Substitutions in a minibinder designed against a phage portal protein

The starting design was an 80-residue helical minibinder, and it had no reliably placed position on its target, a phage portal protein. All structures and binding changes described here are the predictions of a computational model, and none was observed experimentally.

Target sequence, which may be one domain of the protein: MSFDIFFKQNAIKKENKKIVVSERFKDENGNSAKFEIKAISAAEDQILRDACTELKELPKKKGQFAPTLNTTKYLSMLCAACIVYPELGNAELQDSYGVKTKPELLTAMLLPAEYQDLAAEIQNINGFKTQEDLTEEAKN

Starting binder sequence: SRRRRLLRRMRRAIRRLLRAAGSAEMRRLARFLIRQYRALRRALKRDGANDSELEMMFESLRDNIRRLEDAYDDEDEEDR

Computed backbone of the complex, before any changes:
């Protein structure tokens, strides 16, 4: 069939990536432990965006509402959804940081710059262009 | 299960909001809640769904339903 290349089984899958996010976690060999990250589909991404959208009353007008994406919450949900390892849903791991959700665990485990670097890697594997990427393209 | 019962209650609340909408804006917002409900239903059926992720999604939908209900009360003037 002329459309065979678009069938799910024929699509080339984006491979998972293993990255060092923080040197504060060492594996059994003494090396900095790697997080494993994956890409998600546009459909999965839309589910996250919908879940992180809040109805907010407009500042000047009572009773007028706009659906507004909570970008901070969305970023944490996206990062958590794209992490294959470590298992952020592990109850003992969550308890060791005193948190109850995958996004909370992620932000509790990492220093601010480590979290920003992870978020950039996750945006990259999903094909999003970062501000750095757009700046470099403008130079050309 | 407890989550499925809660989901059905939320569906009923959203259906009430859609039927009671007195403006195109309120209908559009109620349809947005239907989309959130569907996303949550899909997430609940997904293998390996994390309890904490689901809880965040339930909280978000509950808060949005309450916000729209409050808006209906504030705008309900002539037709009651």
């Amino acid at each position: 069939m002329s459309f065979d290349i678009f069938f799910k089984q024929n699509a080339i899958k984006k491979e998972n990536k293993k990255i060092v996010v923080s040197e504060r976690f060492k594996d059994e060999n003494g090396n900095s432990a790697k997080f494993e990250i994956k890409a998600i589909s546009a459909a999965e991404d839309q589910i996250l965006r919908d879940a992180c959208t809040e109805l907010k009353e407009l500042p000047k007008k009572k009773g007028q509402f706009a659906p507004t994406l909570n970008t901070t919450k969305y970023l944490s949900m996206l990062c958590a959804a794209c992490i294959v390892y470590p298992e952020l849903g592990n109850a003992e791991l969550q308890d060791s940081y005193g948190v109850k959700t995958k996004p909370e665990l992620l932000t509790a485990m990492l220093l601010p710059a480590e979290y920003q670097d992870l978020a950039a890697e996750i945006q990259n594997i999903n094909g999003f262009k970062t501000q750095e990427d757009l700046t470099e393209e403008a130079k050309n | 299960s407890r989550r499925r019962r809660l989901l059905r209650r939320m569906r009923r609340a959203i259906r009430r909001l859609l039927r009671a909408a007195g403006s195109a804006e309120m209908r559009r917002l109620a349809r947005f809640l239907i989309r959130q409900y569907r996303a949550l239903r899909r997430a609940l059926k997904r293998d390996g769904a994390n309890d904490s992720e689901l809880e965040m999604m339930f909280e978000s939908l509950r808060d949005n339903i309450r916000r729209l209900e409050d808006a209906y009360d504030d705008e309900d003037e002539e037709d009651r």

Each variant was made from the working design, the best one up to that point, and was compared with it. Substitutions always refer to the binder.

The first variant carried F32H, in helix 2, and was predicted to bind more weakly than the starting design. Neither had a dependable placement on the target, so contacts could not explain the difference. The substitution was dropped.

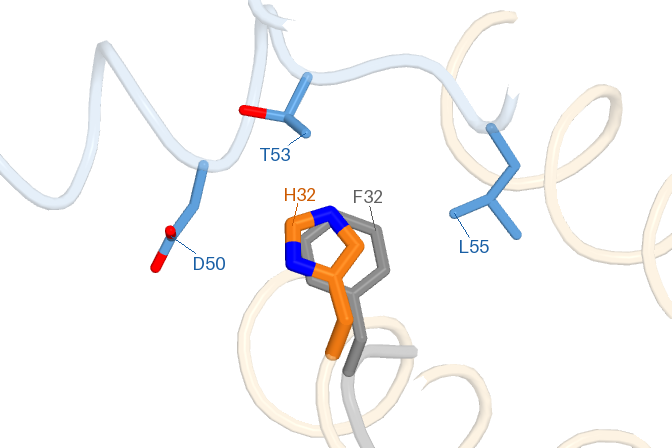
F32H near target Asp50, Thr53 and Leu55, with the old side chain in gray, the new one in orange and target residues in blue. In every panel, a dashed line is a polar contact in that particular model; some don't hold up in repeat predictions, and the text doesn't count them.

With E25H, also in helix 2, predicted affinity rose. The binder now took up a defined position, in which His25 lay against target Gln64 and Phe65 and hydrogen-bonded to the backbone of Phe65. A largely neutral ring that can donate a hydrogen bond probably suited this aromatic site better than a charged carboxylate. This variant became the working design.

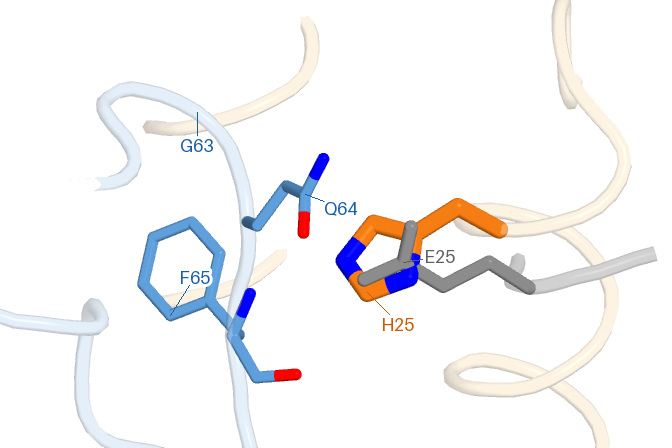
E25H with target Gly63, Gln64 and Phe65.

F32H was tried again on this background, and computed binding went down. The binder's Phe32 had rested on target Thr53, Leu55 and Pro67, whereas with histidine the complex was no longer well defined. That patch is mostly nonpolar, and the smaller, more polar ring likely covered it less well. Phe32 was retained.

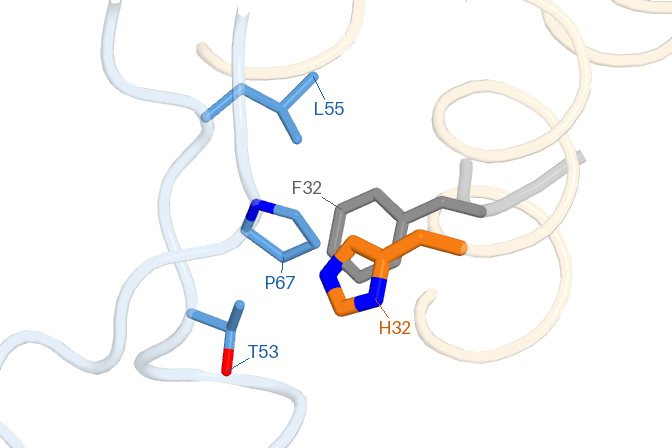
F32H with target Thr53, Leu55 and Pro67.

M57L and N64F, both in helix 3, together had a strongly negative predicted effect. The binder's Met57 had touched target Ile47 and Ala51, and its Asn64 had hydrogen-bonded to the backbone of target Thr53 and Leu55 while contacting Leu55. The variant could not be placed reliably and was discarded. A phenyl ring cannot pair with the edge of a strand as an amide can, which is a plausible cause, although the two substitutions were not separated.

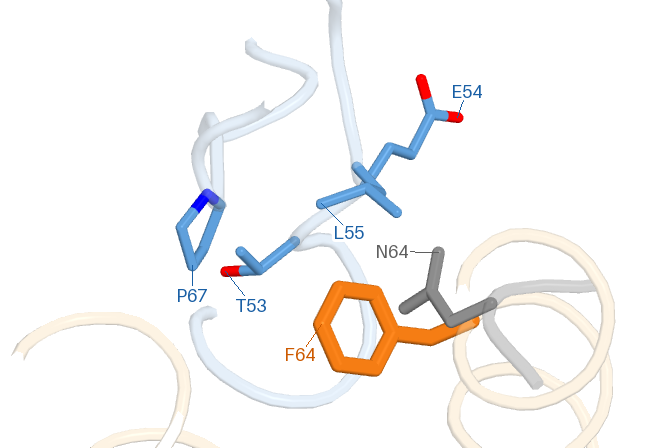
N64F with target Thr53, Glu54, Leu55 and Pro67.

N50D, in the loop between helices 2 and 3, left predicted affinity essentially unchanged. The binder's Asn50 had lain against target Lys102, and aspartate kept that contact while adding a salt bridge. Exposed charge pairs often gain little because both partners give up contact with water, which may have applied here. The substitution was not kept.

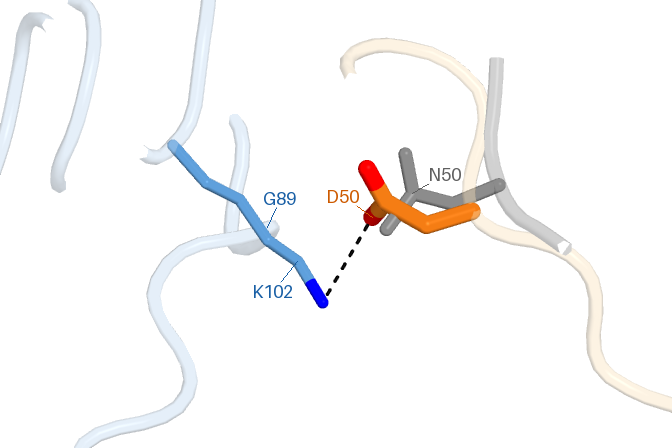
N50D with target Gly89 and Lys102.

A variant combining F32D, R35M and A71M was predicted to bind much more weakly. It had no settled position on the target and was rejected. Beforehand, the binder's Ala71 had touched target Phe65, and its Arg35 had made no consistent contact. Placing a charge where Phe32 had covered target Thr53, Leu55 and Pro67 was a likely liability, but the other substitutions may have contributed.

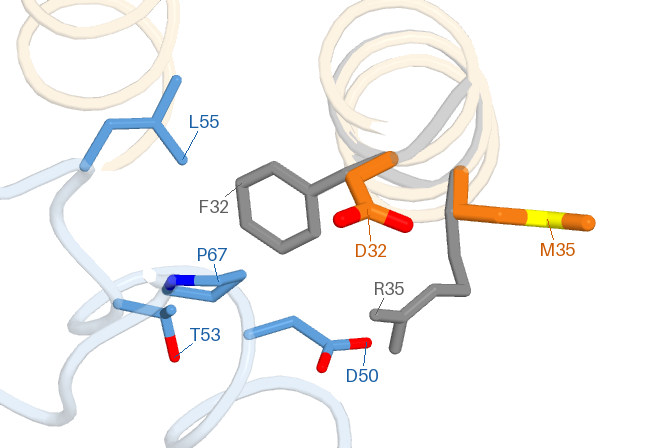
F32D and R35M, with the variant superimposed on the earlier design's pose, beside target Asp50, Thr53, Leu55 and Pro67.

When G48L, S52E and M56A were introduced together, computed binding went up sharply. In the binder's loop, Leu48 grazed target Ile47, where glycine had made no lasting contact. At the start of helix 3, Ser52 had touched target Thr101, and Glu52 extended this to Lys102 and hydrogen-bonded to its backbone. The binder's Met56 had reached target Lys73, Met77 and Pro103, whereas Ala56 met only Met77.

Other contacts shifted as well. The binder's Ser60 moved its hydrogen bond from the backbone of target Ala51 to that of Thr53, its Arg67 gained one to the backbone of target Leu55, and its Asn50 left target Lys102. These changes suggested that helix 3 had settled differently, though this variant could not apportion the credit. All three substitutions entered the working design.

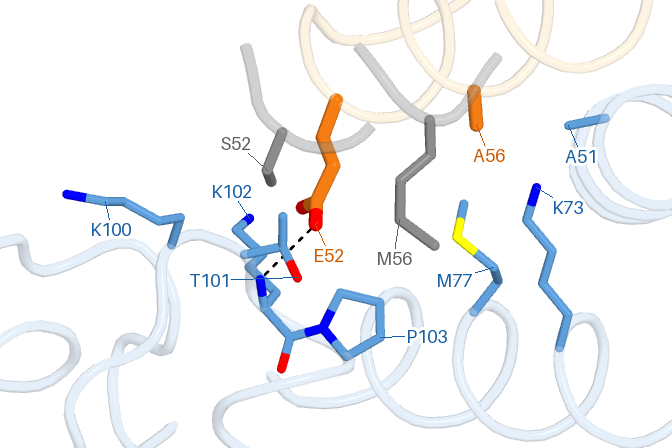
S52E and M56A with target Ala51, Lys73, Met77, Lys100, Thr101, Lys102 and Pro103.

The reversion E52S caused predicted affinity to fall steeply. Without the contacts of the binder's Glu52 to target Thr101 and Lys102, the model no longer found a convincing arrangement. Serine was probably too short to reach the Lys102 backbone, and it lacked a negative charge to complement the nearby lysines. Glu52 therefore mattered on this background and was kept, although an earlier design had docked with serine.

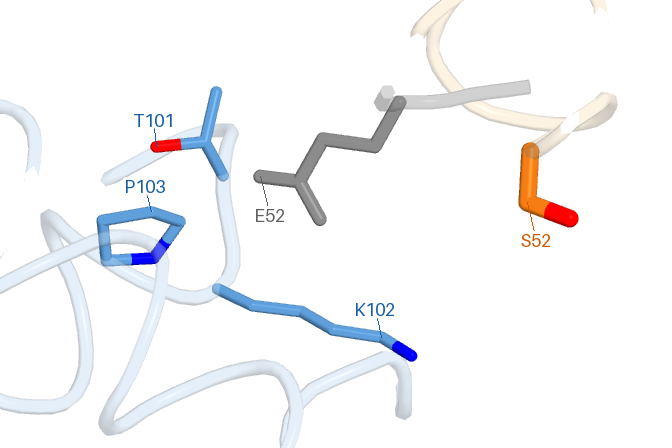
E52S, with the variant superimposed on the earlier design's pose, beside target Thr101, Lys102 and Pro103.

For S60A, in helix 3, the predicted effect was positive. The binder's Ala60 kept the contact with target Ala51 but gave up the serine's hydrogen bond to the Thr53 backbone, and the binder's Gln36 bonded to that backbone instead. The hydroxyl thus appeared dispensable, and alanine may have helped through its preference for helices and its fit against a small nonpolar neighbor. S60A was carried forward.

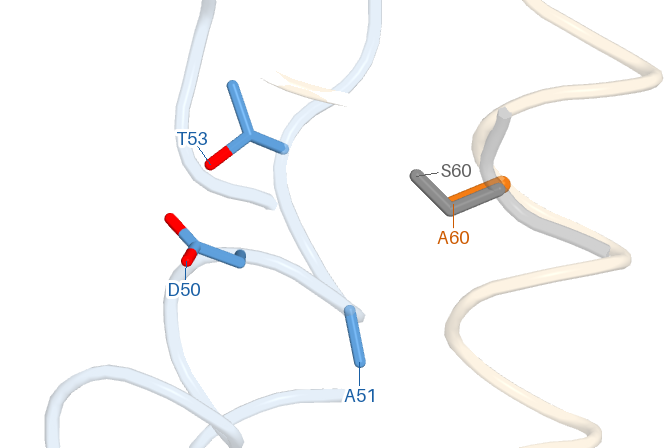
S60A with target Asp50, Ala51 and Thr53.

Computed binding went down heavily with F32K, A56K and E59R, and the variant was set aside. No clear docking position remained. Lysines had replaced both the binder's Phe32, on the nonpolar patch around target Leu55, and its Ala56, against target Met77. Arginine had replaced the binder's Glu59, which had just brushed target Lys73. Charge on nonpolar surfaces and repulsion from that lysine were both possible causes.

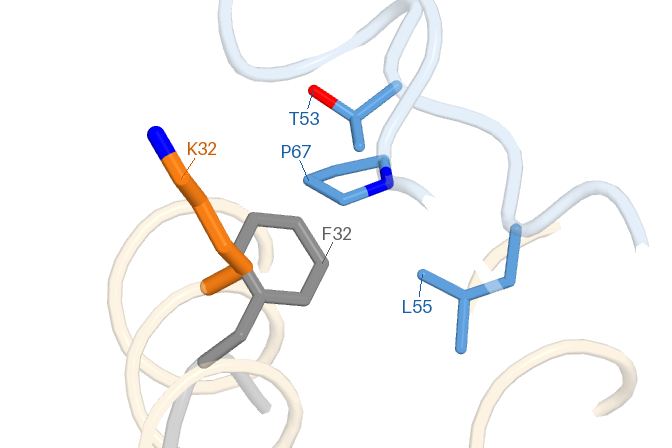
F32K with target Thr53, Leu55 and Pro67.

The N64W variant was predicted to bind far more weakly. The binder's Trp64 lay along target Thr53, Glu54 and Leu55 and still hydrogen-bonded to the Thr53 backbone, but the asparagine's bond to the Leu55 backbone was gone. The binder also lost the bond from Gln36 to target Thr53 and the contact of Ala60 with target Ala51. An amide can both donate and accept hydrogen bonds, whereas an indole only donates, and its bulk may have displaced neighboring contacts. Asn64 stayed.

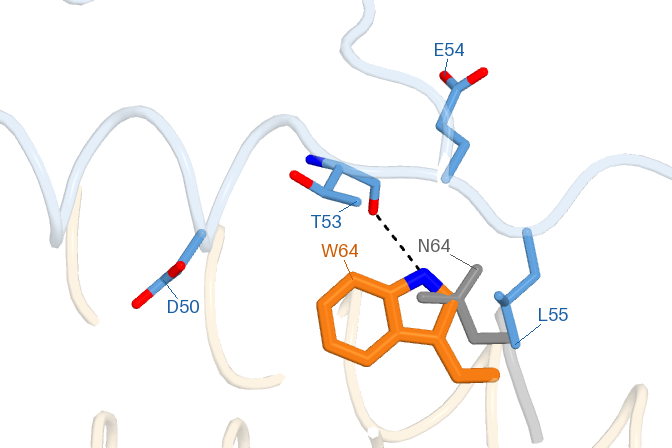
N64W with target Asp50, Thr53, Glu54 and Leu55.

E53Y, in helix 3, produced a large fall in predicted affinity. The binder's Glu53 had touched target Leu48 and sat close to the like charge of target Glu44. Tyrosine removed that repulsion and spread over target Glu44, Ile47, Leu48 and Ala81. These apparently favorable contacts did not explain the loss, and they showed that wider coverage need not improve a design. Glutamate was retained.

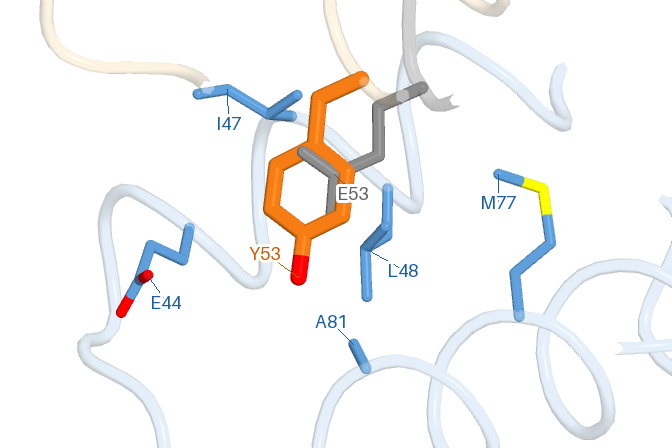
E53Y with target Glu44, Ile47, Leu48, Met77 and Ala81.

The pair A49L and E52Y had a strongly negative predicted effect and was not adopted. The binder's Ala49 had rested on target Ile47 and its Glu52 had engaged target Thr101 and Lys102, but the variant's placement was uncertain. Losing the glutamate could have been enough, given the serine result, although crowding by leucine could not be excluded.

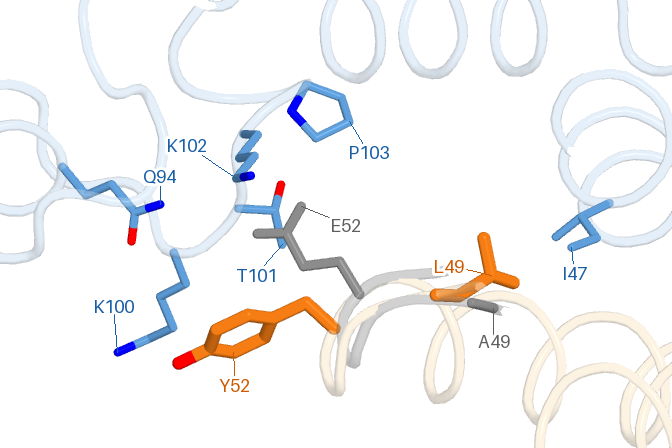
E52Y and A49L, with the variant superimposed on the earlier design's pose, beside target Ile47, Gln94, Lys100, Thr101, Lys102 and Pro103.

With A39V, E52P and R67K, computed binding went down by a wide margin. The interface became ill defined, and the variant was dropped. The binder's Ala39 had only skimmed target Asp50, while its Arg67 had lain on target Leu55 and bonded to its backbone. Proline could not reproduce the hydrogen bond of the binder's Glu52, and lysine offers fewer donors than arginine, so either might have contributed.

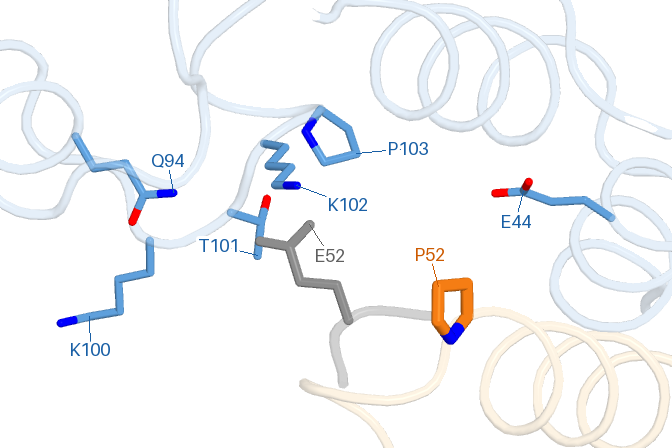
E52P, with the variant superimposed on the earlier design's pose, beside target Glu44, Gln94, Lys100, Thr101, Lys102 and Pro103.

E52R on its own was predicted to bind much more weakly. The bond to the backbone of target Lys102 gave way to a complex with no reliable geometry. Arginine is long, so reach alone was insufficient, and its positive charge probably sat poorly near target Lys100 and Lys102. Together with the other replacements, this pointed to a preference for an acidic hydrogen-bond acceptor, and Glu52 remained.

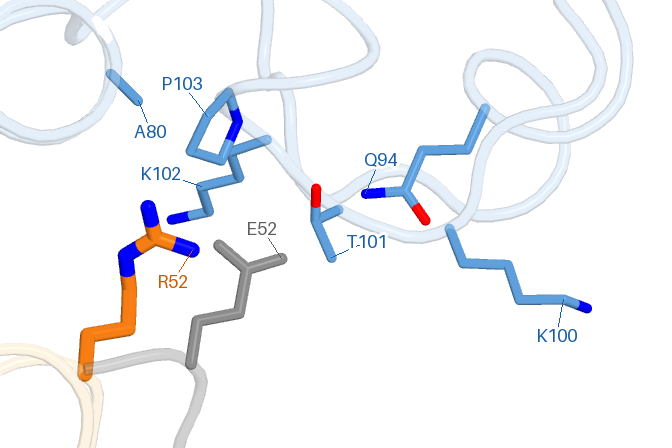
E52R, with the variant superimposed on the earlier design's pose, beside target Ala80, Gln94, Lys100, Thr101, Lys102 and Pro103.

Predicted affinity fell sharply for L33I, A56L and E59S, which were discarded. The binder's Leu33 and Glu59 had made only glancing contact with target Leu55 and Lys73, respectively, and its Ala56 had met target Met77. The variant lacked a stable placement. Leucine may have crowded Met77, but methionine had fitted at that position in an earlier design, and the contacts did not identify a cause.

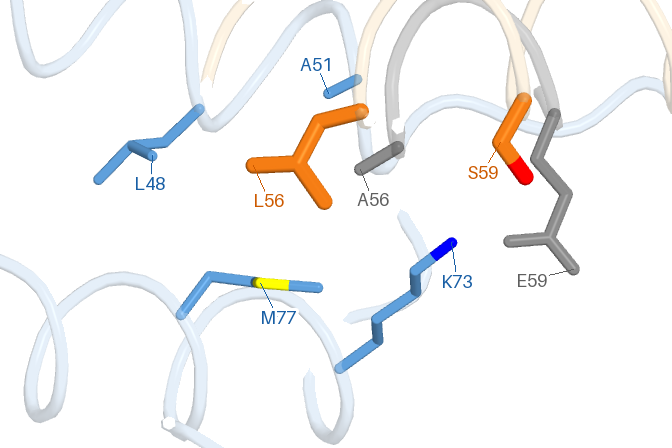
A56L and E59S with target Leu48, Ala51, Lys73 and Met77.

Combining F32A with Q36E gave a large negative predicted effect. The model could not position this variant with confidence, and it was rejected. Alanine removed the ring that had covered target Thr53, Leu55 and Pro67. The binder's Gln36 had hydrogen-bonded to the backbone of target Asp50 and Thr53, and glutamate would lack its donor group while bringing a like charge toward Asp50. Either substitution could have accounted for the result.

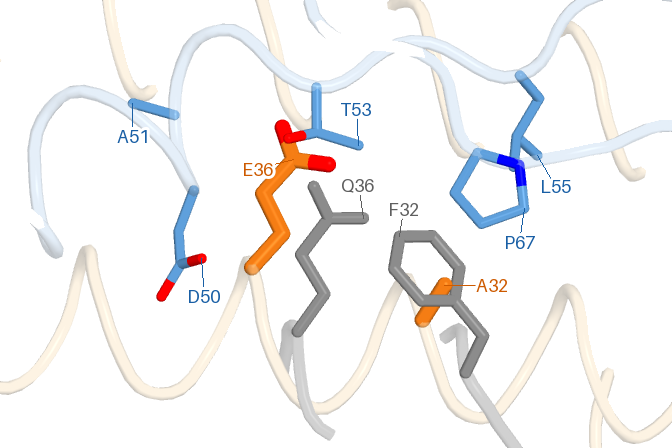
F32A and Q36E with target Asp50, Ala51, Thr53, Leu55 and Pro67.

M57Y made no appreciable difference to computed binding. The binder's Tyr57 preserved the methionine's contacts with target Ile47 and Ala51, and it also touched and hydrogen-bonded to target Asp50. The binder's Ala43 gained contact with target Ile47, while its Gln36 lost the bond to target Thr53. The gains and the loss may have offset one another, and the working design was unchanged.

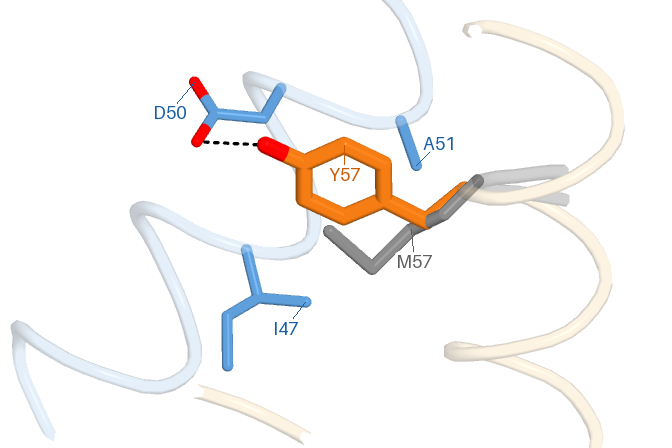
M57Y with target Ile47, Asp50 and Ala51.

The variant with M57A and A71K was predicted to bind more tightly. The binder's Ala57 touched target Ala51 but no longer Ile47, which the binder's Ala43 now met. Further along helix 3, Lys71 kept the alanine's contact with target Phe65, reached target Gly63 and hydrogen-bonded to its backbone. In helix 2, Arg35 formed a salt bridge with target Asp50 and Gln36 lay against that same residue, while Phe32 and Gln36 both lost their links to target Thr53. The smaller side chain may have let helix 2 approach Asp50, and the lysine may have secured the far end of the interface, but neither was tested alone. Both were kept.

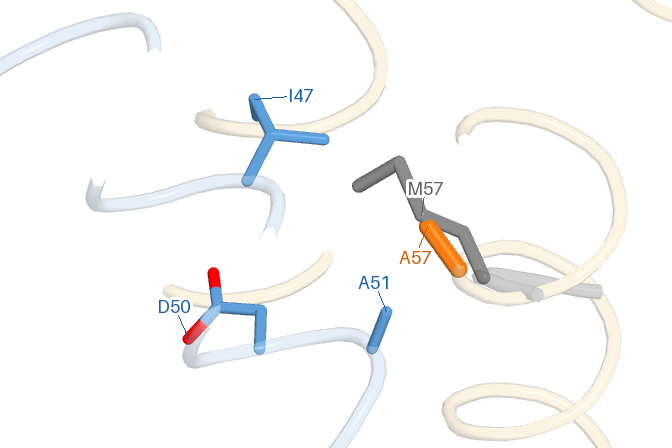
M57A with target Ile47, Asp50 and Ala51.

This variant was the best overall. It differed from the starting design by E25H, G48L, S52E, M56A, M57A, S60A and A71K, had a confidently modelled interface, and was predicted to bind far more tightly.

Final binder sequence: SRRRRLLRRMRRAIRRLLRAAGSAHMRRLARFLIRQYRALRRALKRDLANDEELEAAFEALRDNIRRLEDKYDDEDEEDR

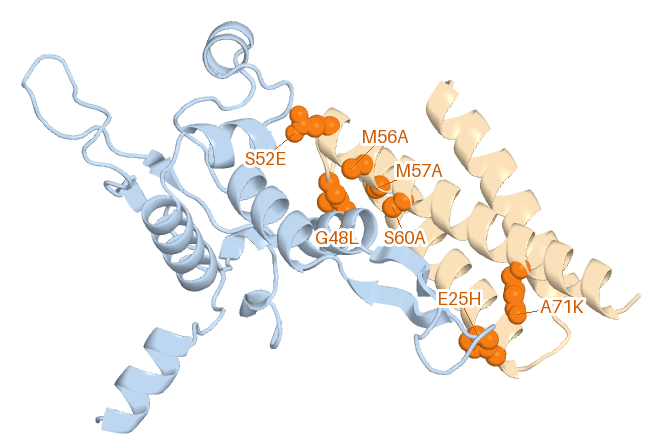
The whole final complex, with the target in pale blue, the binder in pale orange and side chains that differ from the start as orange spheres.

Against this target, the predictions favored a binder that pairs polar side chains with exposed backbone. The best-supported examples were histidine at binder position 25 for target Phe65, glutamate at 52 for target Lys102, and a compact amide at 64 for target Thr53 and Leu55. They also favored phenylalanine at binder position 32 over target Leu55 and Pro67, and alanine at 60 against target Ala51. Other features were supported only in combination: the binder's Arg35 and Gln36 at target Asp50, its Arg67 in a salt bridge with target Glu54, its Lys71 at target Gly63, and its alanines at 56 and 57. The predictions argued against polar, charged or small residues at binder position 32, loss of the acid at 52, tyrosine at 53 and large aromatic rings at 64. An added salt bridge or broader contact did not by itself raise predicted affinity.